# Fitting a minibinder to a Rossmann-fold surface

The surface covered here is a largely hydrophobic stretch of β-sheet, flanked by helices and rimmed with charged residues. It belongs to a Bacillota oxidoreductase-family protein with an NAD-binding Rossmann fold, and the sequence may represent just one domain. A 72-residue minibinder lays a helix across this surface and pairs a strand with the sheet's edge.

Target sequence: MERKIRWGLLGSGSIVDRWICGAKQLNDVEIVAVSSRTIESAQKMAQKHDIPLALEYEALLKRTDIDVVYIPVPHPAHKKMAIMAMEHGKSVLVEKPACVNEGELIEVLECAQNNNVFFMYKIFSDDEQDKVIIK

Starting binder: SRRRFRRNLRINDRGLRIAARILRLLGSDERSTFLGVMPIPEDAPDEHAGGLIVFIATVTADEIDIEPFYLN

Modelled complex:
């Protein structure tokens, strides 16, 4: 039996509520901590969903028992948060970036490579962007 | 460190697949497309060792399809 993947959540809005409900349907996911703009918001979210820890962002990222972080915050903060998380050795899921820029994508890819972590985000292109080639 | 590298490899593969499953459960869309990147270990028995996998994940109601692209 494989060990659960341990998640930290960097937000507390309604989309995080839905993410948690989805994640709890899976047997191989553990939610360790939640963070938000204020500790009060993080505490309310943690209490609502029985998450063990409510932490400030940096404290969450410094934990050694978190593998992956979920970043629900869209543009403009998502790139900076993603880079900071990857620099702490965390793999990253970003809900939805506001836009995709080749320079920004290269920056994120280099950060993921340098820290040996994965990065993933949802794109909304049905017509031509099923595949991406990075040079 | 080899221990950290091996742990990150295992977590990256499983974490990616879990992320895709969670996003599918969240979505009411008939089809969703994701972009992701995962580093290839330098000690992998592969000509792409030390490079990157860039992948496009397509998620439908019943299926997750991940198509990798290798960068060196």
């Amino acid at each position: 039996m494989e060990r659960k993947i341990r998640w930290g959540l960097l937000g507390s809005g309604s989309i995080v509520d839905r993410w948690i409900c989805g994640a709890k349907q899976l047997n191989d996911v553990e939610i360790v901590a939640v963070s938000s703009r204020t500790i009060e918001s993080a505490q309310k979210m943690a209490q609502k969903h029985d998450i063990p820890l409510a932490l400030e962002y940096e404290a969450l990222l410094k934990r050694t028992d978190i593998d992956v972080v979920y970043i629900p915050v869209p543009h403009p903060a998502h790139k900076k948060m993603a880079i900071m998380a990857m620099e702490h050795g965390k793999s990253v899921l970003v809900e939805k970036p506001a836009c995709v820029n080749e320079g920004e994508l290269i920056e994120v890819l280099e950060c993921a490579q340098n820290n040996n972590v994965f990065f993933m985000y949802k794109i909304f292109s049905d017509d031509e962007q099923d595949k991406v080639i990075i040079k | 460190s080899r221990r950290r590298f091996r742990r990150n490899l295992r977590i990256n593969d499983r974490g990616l697949r879990i992320a895709a499953r969670i996003l599918r459960l969240l979505g009411s869309d008939e089809r969703s497309t994701f972009l992701g990147v995962m580093p290839i270990p330098e000690d992998a028995p592969d000509e792409h060792a030390g490079g990157l996998i860039v992948f496009i994940a397509t998620v439908t109601a019943d299926e997750i399809d991940i198509e990798p692209f290798y960068l060196n």

All structures and outcomes below are computed predictions, untested by experiment. Each variant is made from, and compared with, the best design so far, called the template. Replacements always refer to the binder.

## The paired strand and its surroundings

What does V37W/M38V do in the binder's first strand?

Result: Predicted affinity is lower, and the variant cannot be placed reliably. In the template, V37 touches the target's L109 and forms a backbone hydrogen bond with its F119, while M38 rests on target F118. Tryptophan may be too bulky here, or valine too short to stand in for methionine.

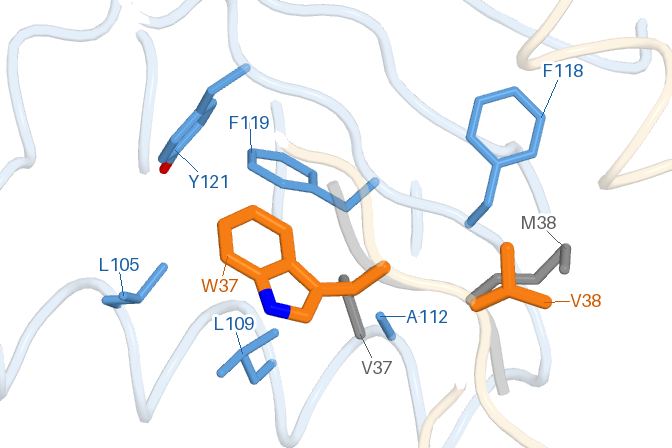
V37W/M38V near target L109, F118 and F119, with old side chains in gray, new ones in orange and target residues in blue. These views use one predicted model apiece and draw its polar contacts as dashes; the description keeps to bonds found in a majority of the models.

How does L26D/G36I, one replacement in the helix and one in the strand, compare?

Result: The modelled interaction gets weaker, with no dependable pose. L26 originally leans on the target's R18, and G36 only grazes target F119 and M120. Aspartate could in principle suit an arginine neighbour, so crowding by isoleucine is a plausible, unproven cause.

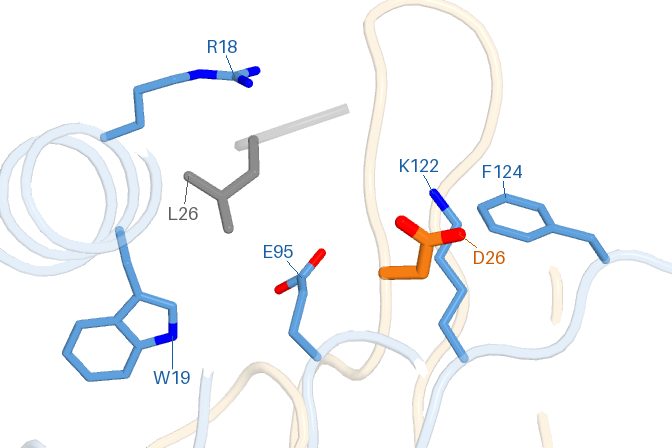
L26D near target R18 and W19, with the variant laid onto the earlier design's pose.

What about N8Q/V54T/E67F/L71Y, spread over the helix and the outer strands?

Result: Predicted affinity is about the same. Q8 rests against the target's N116, where N8 made a hydrogen bond to the backbone. Positions 54 and 71 lose their hold on target I134, position 67 still has no lasting contact, and binder R7 loses its salt bridge to target D67. These contacts appear dispensable for now.

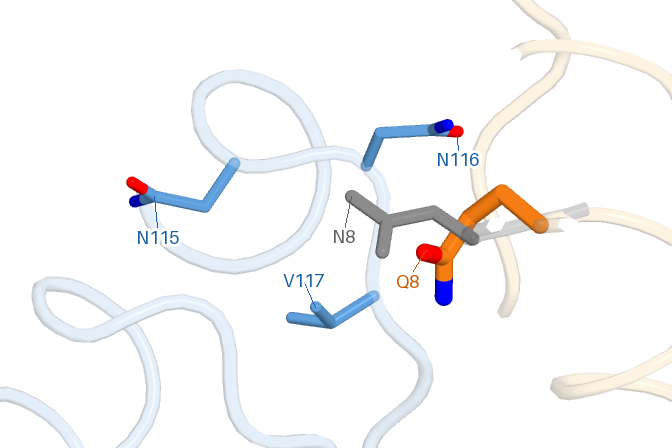
N8Q beside target N115, N116 and V117.

Does L23M/F34I change the picture?

Result: The modelled interaction is weaker, and the binder's position becomes uncertain. L23 has no lasting target contact, whereas F34 lies across the target's M120, Y121 and K122. Losing that broad, flat ring is the likelier cause, though the replacements are not tested separately.

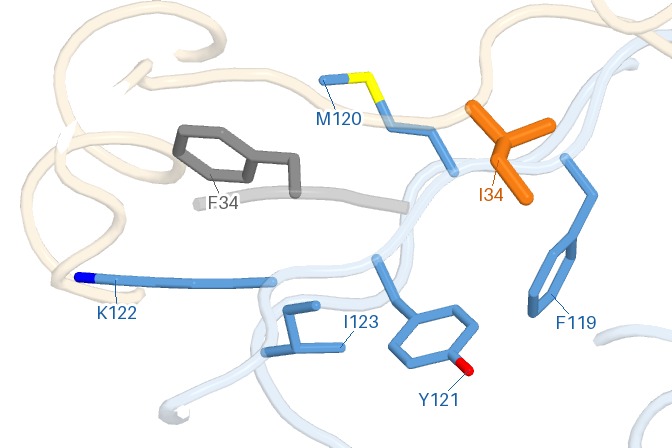
F34I near target M120, Y121 and K122, with the variant laid onto the earlier design's pose.

## Along the binder helix

What happens with L25W/R31N, near the helix's end and in the following loop?

Result: Predicted affinity hardly moves. L25 touches the target's G22 and L26, while tryptophan covers its C21, G22 and Q25. Position 31 skims the target with either side chain. The larger ring seems to exchange one patch of contact for another.

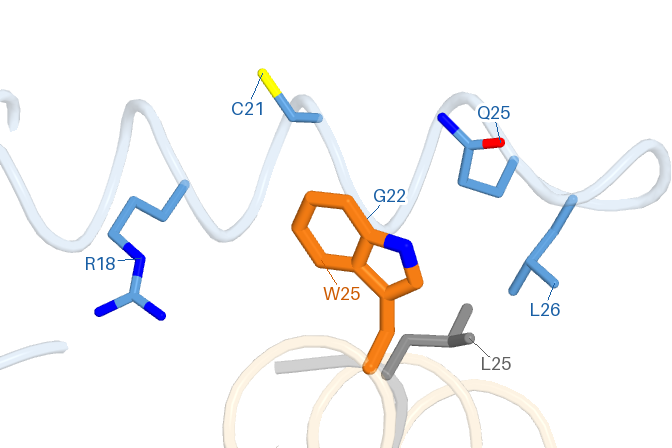
L25W against target C21, G22, Q25 and L26.

How does the binder respond to I11P/L71A?

Result: Predicted affinity is roughly unchanged, but the pose is unreliable, so the comparison is doubtful. The template's I11 touches target D67, and its L71 touches target I134. Proline usually disrupts a helix, and this is thin evidence that it fits here. The starting design remains the template.

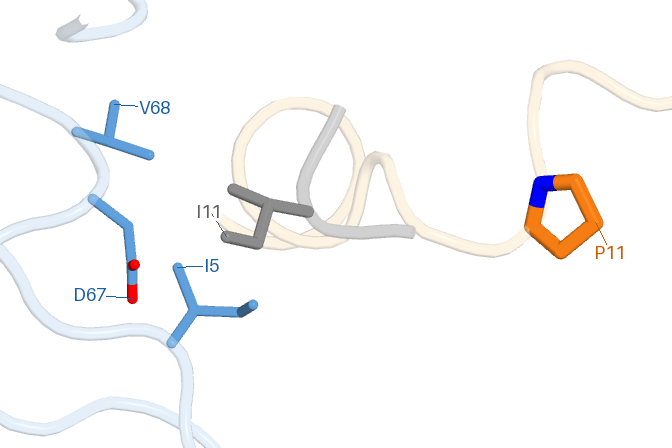
I11P near target I5, D67 and V68, with the variant laid onto the earlier design's pose.

What comes of L16Y/A19Y in the middle of the helix?

Result: The modelled interaction gets much stronger, and this variant becomes the template. A19 only brushed the target. Y19 reaches the target's W19, E95 and K122 and forms a hydrogen bond with E95, while Y16 keeps the contact that leucine had with target M120.

Tyrosine suits such a mixed site, offering a ring to nonpolar surfaces and a hydroxyl to a carboxylate. Y19 makes the more visible change, but the gain belongs to the pair. Further up the helix, binder N8 settles against target F118, and binder N12 loses its hydrogen bond to target S91.

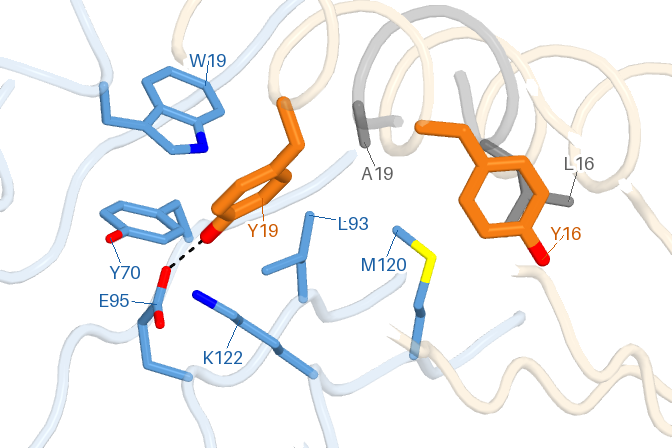
L16Y/A19Y among target W19, E95, M120 and K122, with the old binder laid onto the new pose.

Next, what is the effect of R21A/S28D, in the helix and the loop after it?

Result: Predicted affinity is higher, and both replacements are carried forward. R21 lay against the target's G22, Q25 and L26, and alanine keeps G22 and Q25. Binder position 28 makes no lasting contact before or after. Alanine favors helices and may sit comfortably against the target's own helix, but the contacts do not clearly explain the gain.

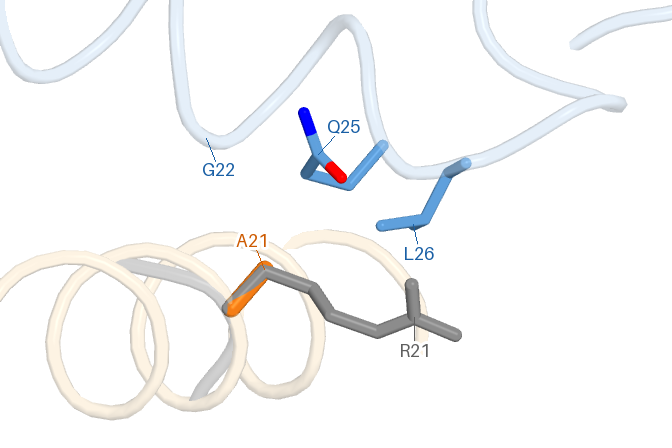
R21A facing target G22, Q25 and L26.

## Where helix and strand meet the sheet

How does Y16L/G36A fare, with one replacement in the helix and one in the strand?

Result: Predicted affinity is far lower. L16 still touches the target's M120, and A36 now presses on it too, where glycine scarcely reached. Binder N8 loses target F118, and binder R10 loses a salt bridge to target E2. Tyrosine may support the pose better, or the added methyl may crowd the strand, which would fit the earlier loss with G36I.

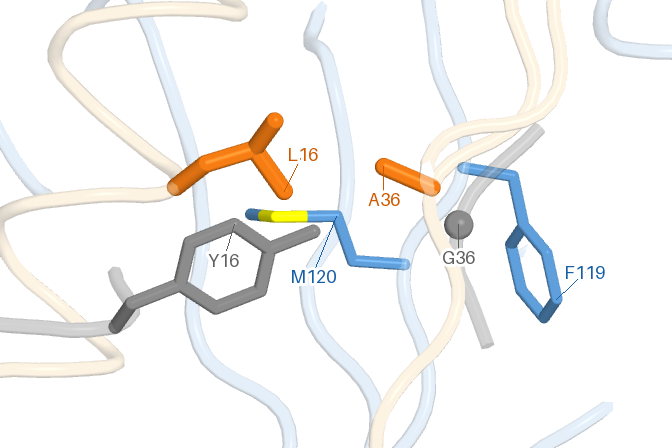
Y16L/G36A beside target F119 and M120.

And what does G15I/Y16L/L35V/I53Y do?

Result: The modelled interaction weakens sharply, and the binder shifts. G15 only skimmed the target, while I15 pushes against its W7 and V68 and may wedge the helix out of place. L16 still meets target M120. V35 keeps the backbone hydrogen bond to target Y121 and adds packing against it, and position 53 stays clear of the target. Both variants with Y16L lose heavily, though neither isolates it.

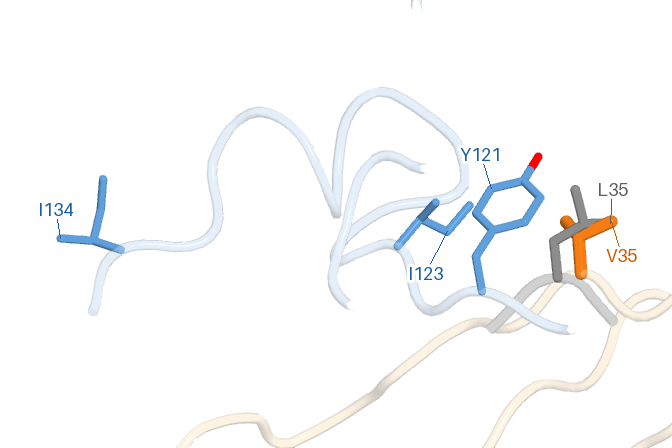
L35V near target Y121, I123 and I134.

Where does F34L/L52Q, in neighbouring strands, leave the design?

Result: Predicted affinity is much lower, and no trustworthy pose emerges. In this template, F34 spans the target's L93, M120 and K122, and L52 rests on target Q113. As with F34I, an aliphatic side chain may be a poor substitute for the ring, although the polar Q52 could also contribute.

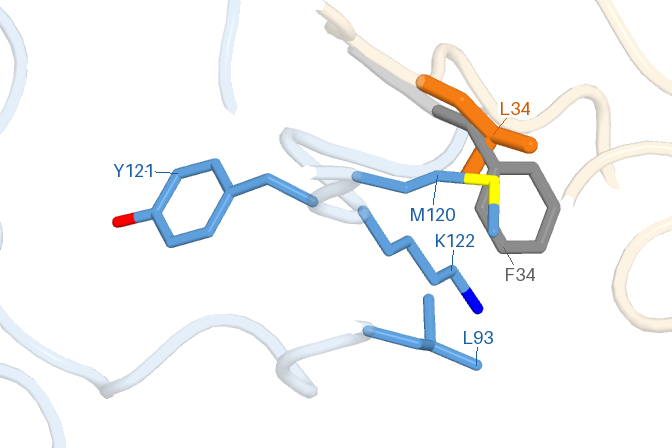
F34L beside target L93, M120 and K122.

What follows from R14I/S32F/L35V/I56V, across the helix and strands?

Result: The modelled interaction gets stronger, and the template takes on all four replacements. R14 lay over the target's I5, L26, D28 and V29, forming a salt bridge with D28. Isoleucine gives up the bridge, keeps those neighbours and adds target W7, a sensible match for a mostly greasy patch.

F32 rests on target K122, which serine hardly reached. V35 again packs against target Y121, and position 56 has no lasting contact. No single replacement can claim the gain, but L35V is evidently compatible with a better prediction.

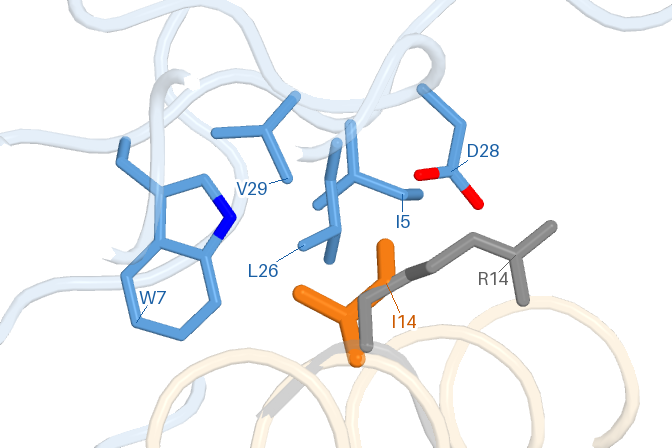
R14I among target I5, W7, L26, D28 and V29.

## Polar positions and the hydrophobic face

What does N12V/P45E, in the helix and a distant loop, bring?

Result: Predicted affinity is far lower. Both N12 and V12 touch the target's F118, and position 45 has no lasting contact either way. Elsewhere, binder I11 loses target W7, and binder I14 loses target L26. Branched valine may reseat the helix, or removing proline may alter the loop. The contacts do not settle it.

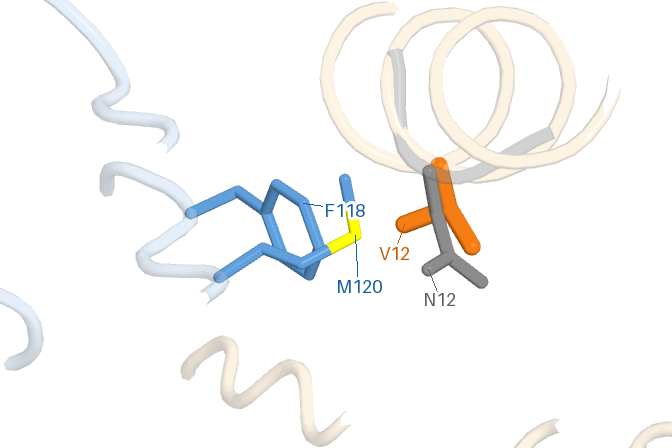
N12V beside target F118 and M120.

What if the combination is N12V/L26E?

Result: The modelled interaction is weaker. V12 again touches the target's F118, and the same contacts of binder I11 and I14 disappear. E26 forms a salt bridge with target R18, which leucine only grazed in this template, yet the variant still loses ground.

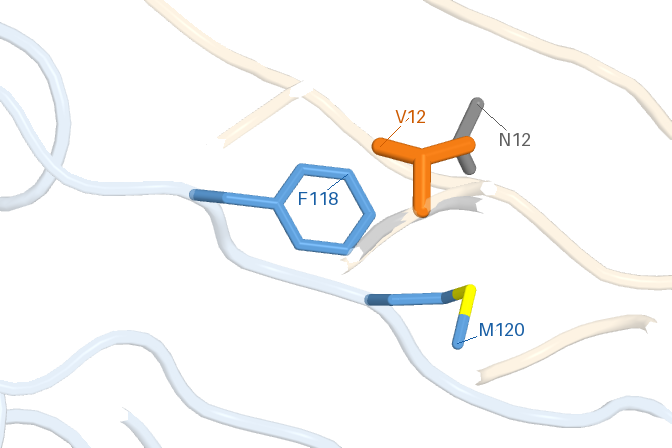
N12V near target F118 and M120.

How does R3E/L26E compare?

Result: Predicted affinity stays about level, so the template is unchanged. Binder position 3 has no lasting contact with either charge, and E26 again pairs with the target's R18. An exposed salt bridge often gains little over contact with water.

This points to N12V as the likely liability in the previous two variants. However, the same I11 and I14 contacts vanish here without a penalty, so their loss does not explain the cost of valine.

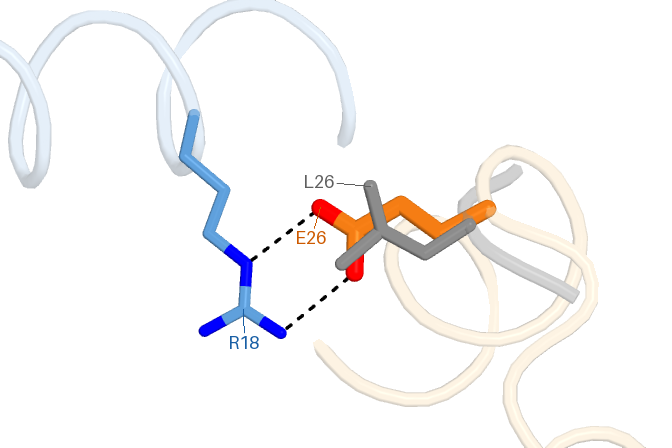
L26E beside target R18.

What happens with I14A/I18M/F34Q/L71Y?

Result: The modelled interaction gets much weaker. A14 scarcely reaches the patch that isoleucine covered. M18 spreads onto the target's W7, L26 and V29, partly occupying that space. Q34 keeps target M120 but loses K122, and Y71 gives up leucine's faint contact with target K135. L71Y appeared earlier in a neutral variant, so reduced hydrophobic cover at 14 and 34 is the more plausible cause.

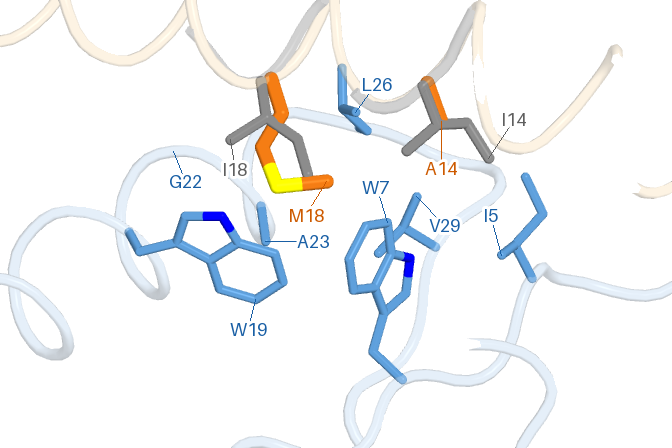
I14A/I18M near target I5, W7, W19, L26 and V29.

## The whole interface

The best design carries R14I/L16Y/A19Y/R21A/S28D/S32F/L35V/I56V. Its predicted affinity is far higher than that of the starting binder, and its interface is modelled with confidence.

Final binder: SRRRFRRNLRINDIGYRIYAAILRLLGDDERFTFVGVMPIPEDAPDEHAGGLIVFVATVTADEIDIEPFYLN

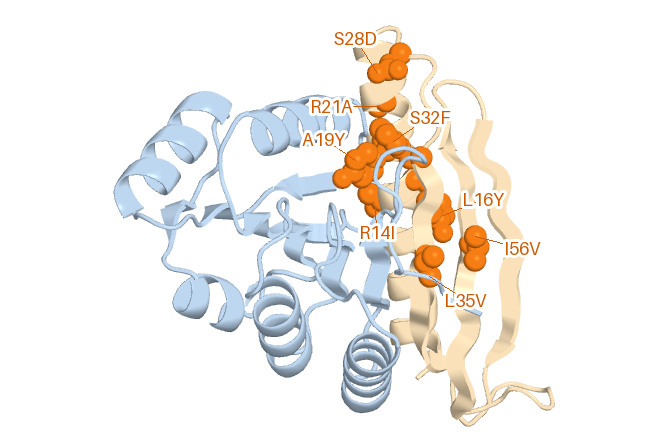
The final complex, with the target in pale blue, the binder in pale orange and side chains that differ from the start as orange spheres.

The predictions favor a binder helix that covers the target's hydrophobic face: I11 and I14 over target I5 and W7, I18 against target W19 and A23, and a small residue at 21 facing target G22. They also favor tyrosines at 16 and 19, the first on target M120 and the second between target W19 and K122, with its hydroxyl reaching E95.

Alongside the helix, the favored strand pairs its backbone at 33, 35 and 37 with target I123, Y121 and F119. It presents phenylalanines at 32 and 34 to the target's K122 and M120 region, with compact valines at 35 and 37.

The predictions argue against losing the ring at 34 or 16, enlarging the glycines at 15 and 36, putting valine at 12, shrinking 14 to alanine, or combining tryptophan at 37 with valine at 38. Each warning rests on variants with several replacements. Extra bulk at 25 and a salt bridge from 26 bring no evident benefit, suggesting that this target responds more to a close fit over its sheet than to additions at the rim.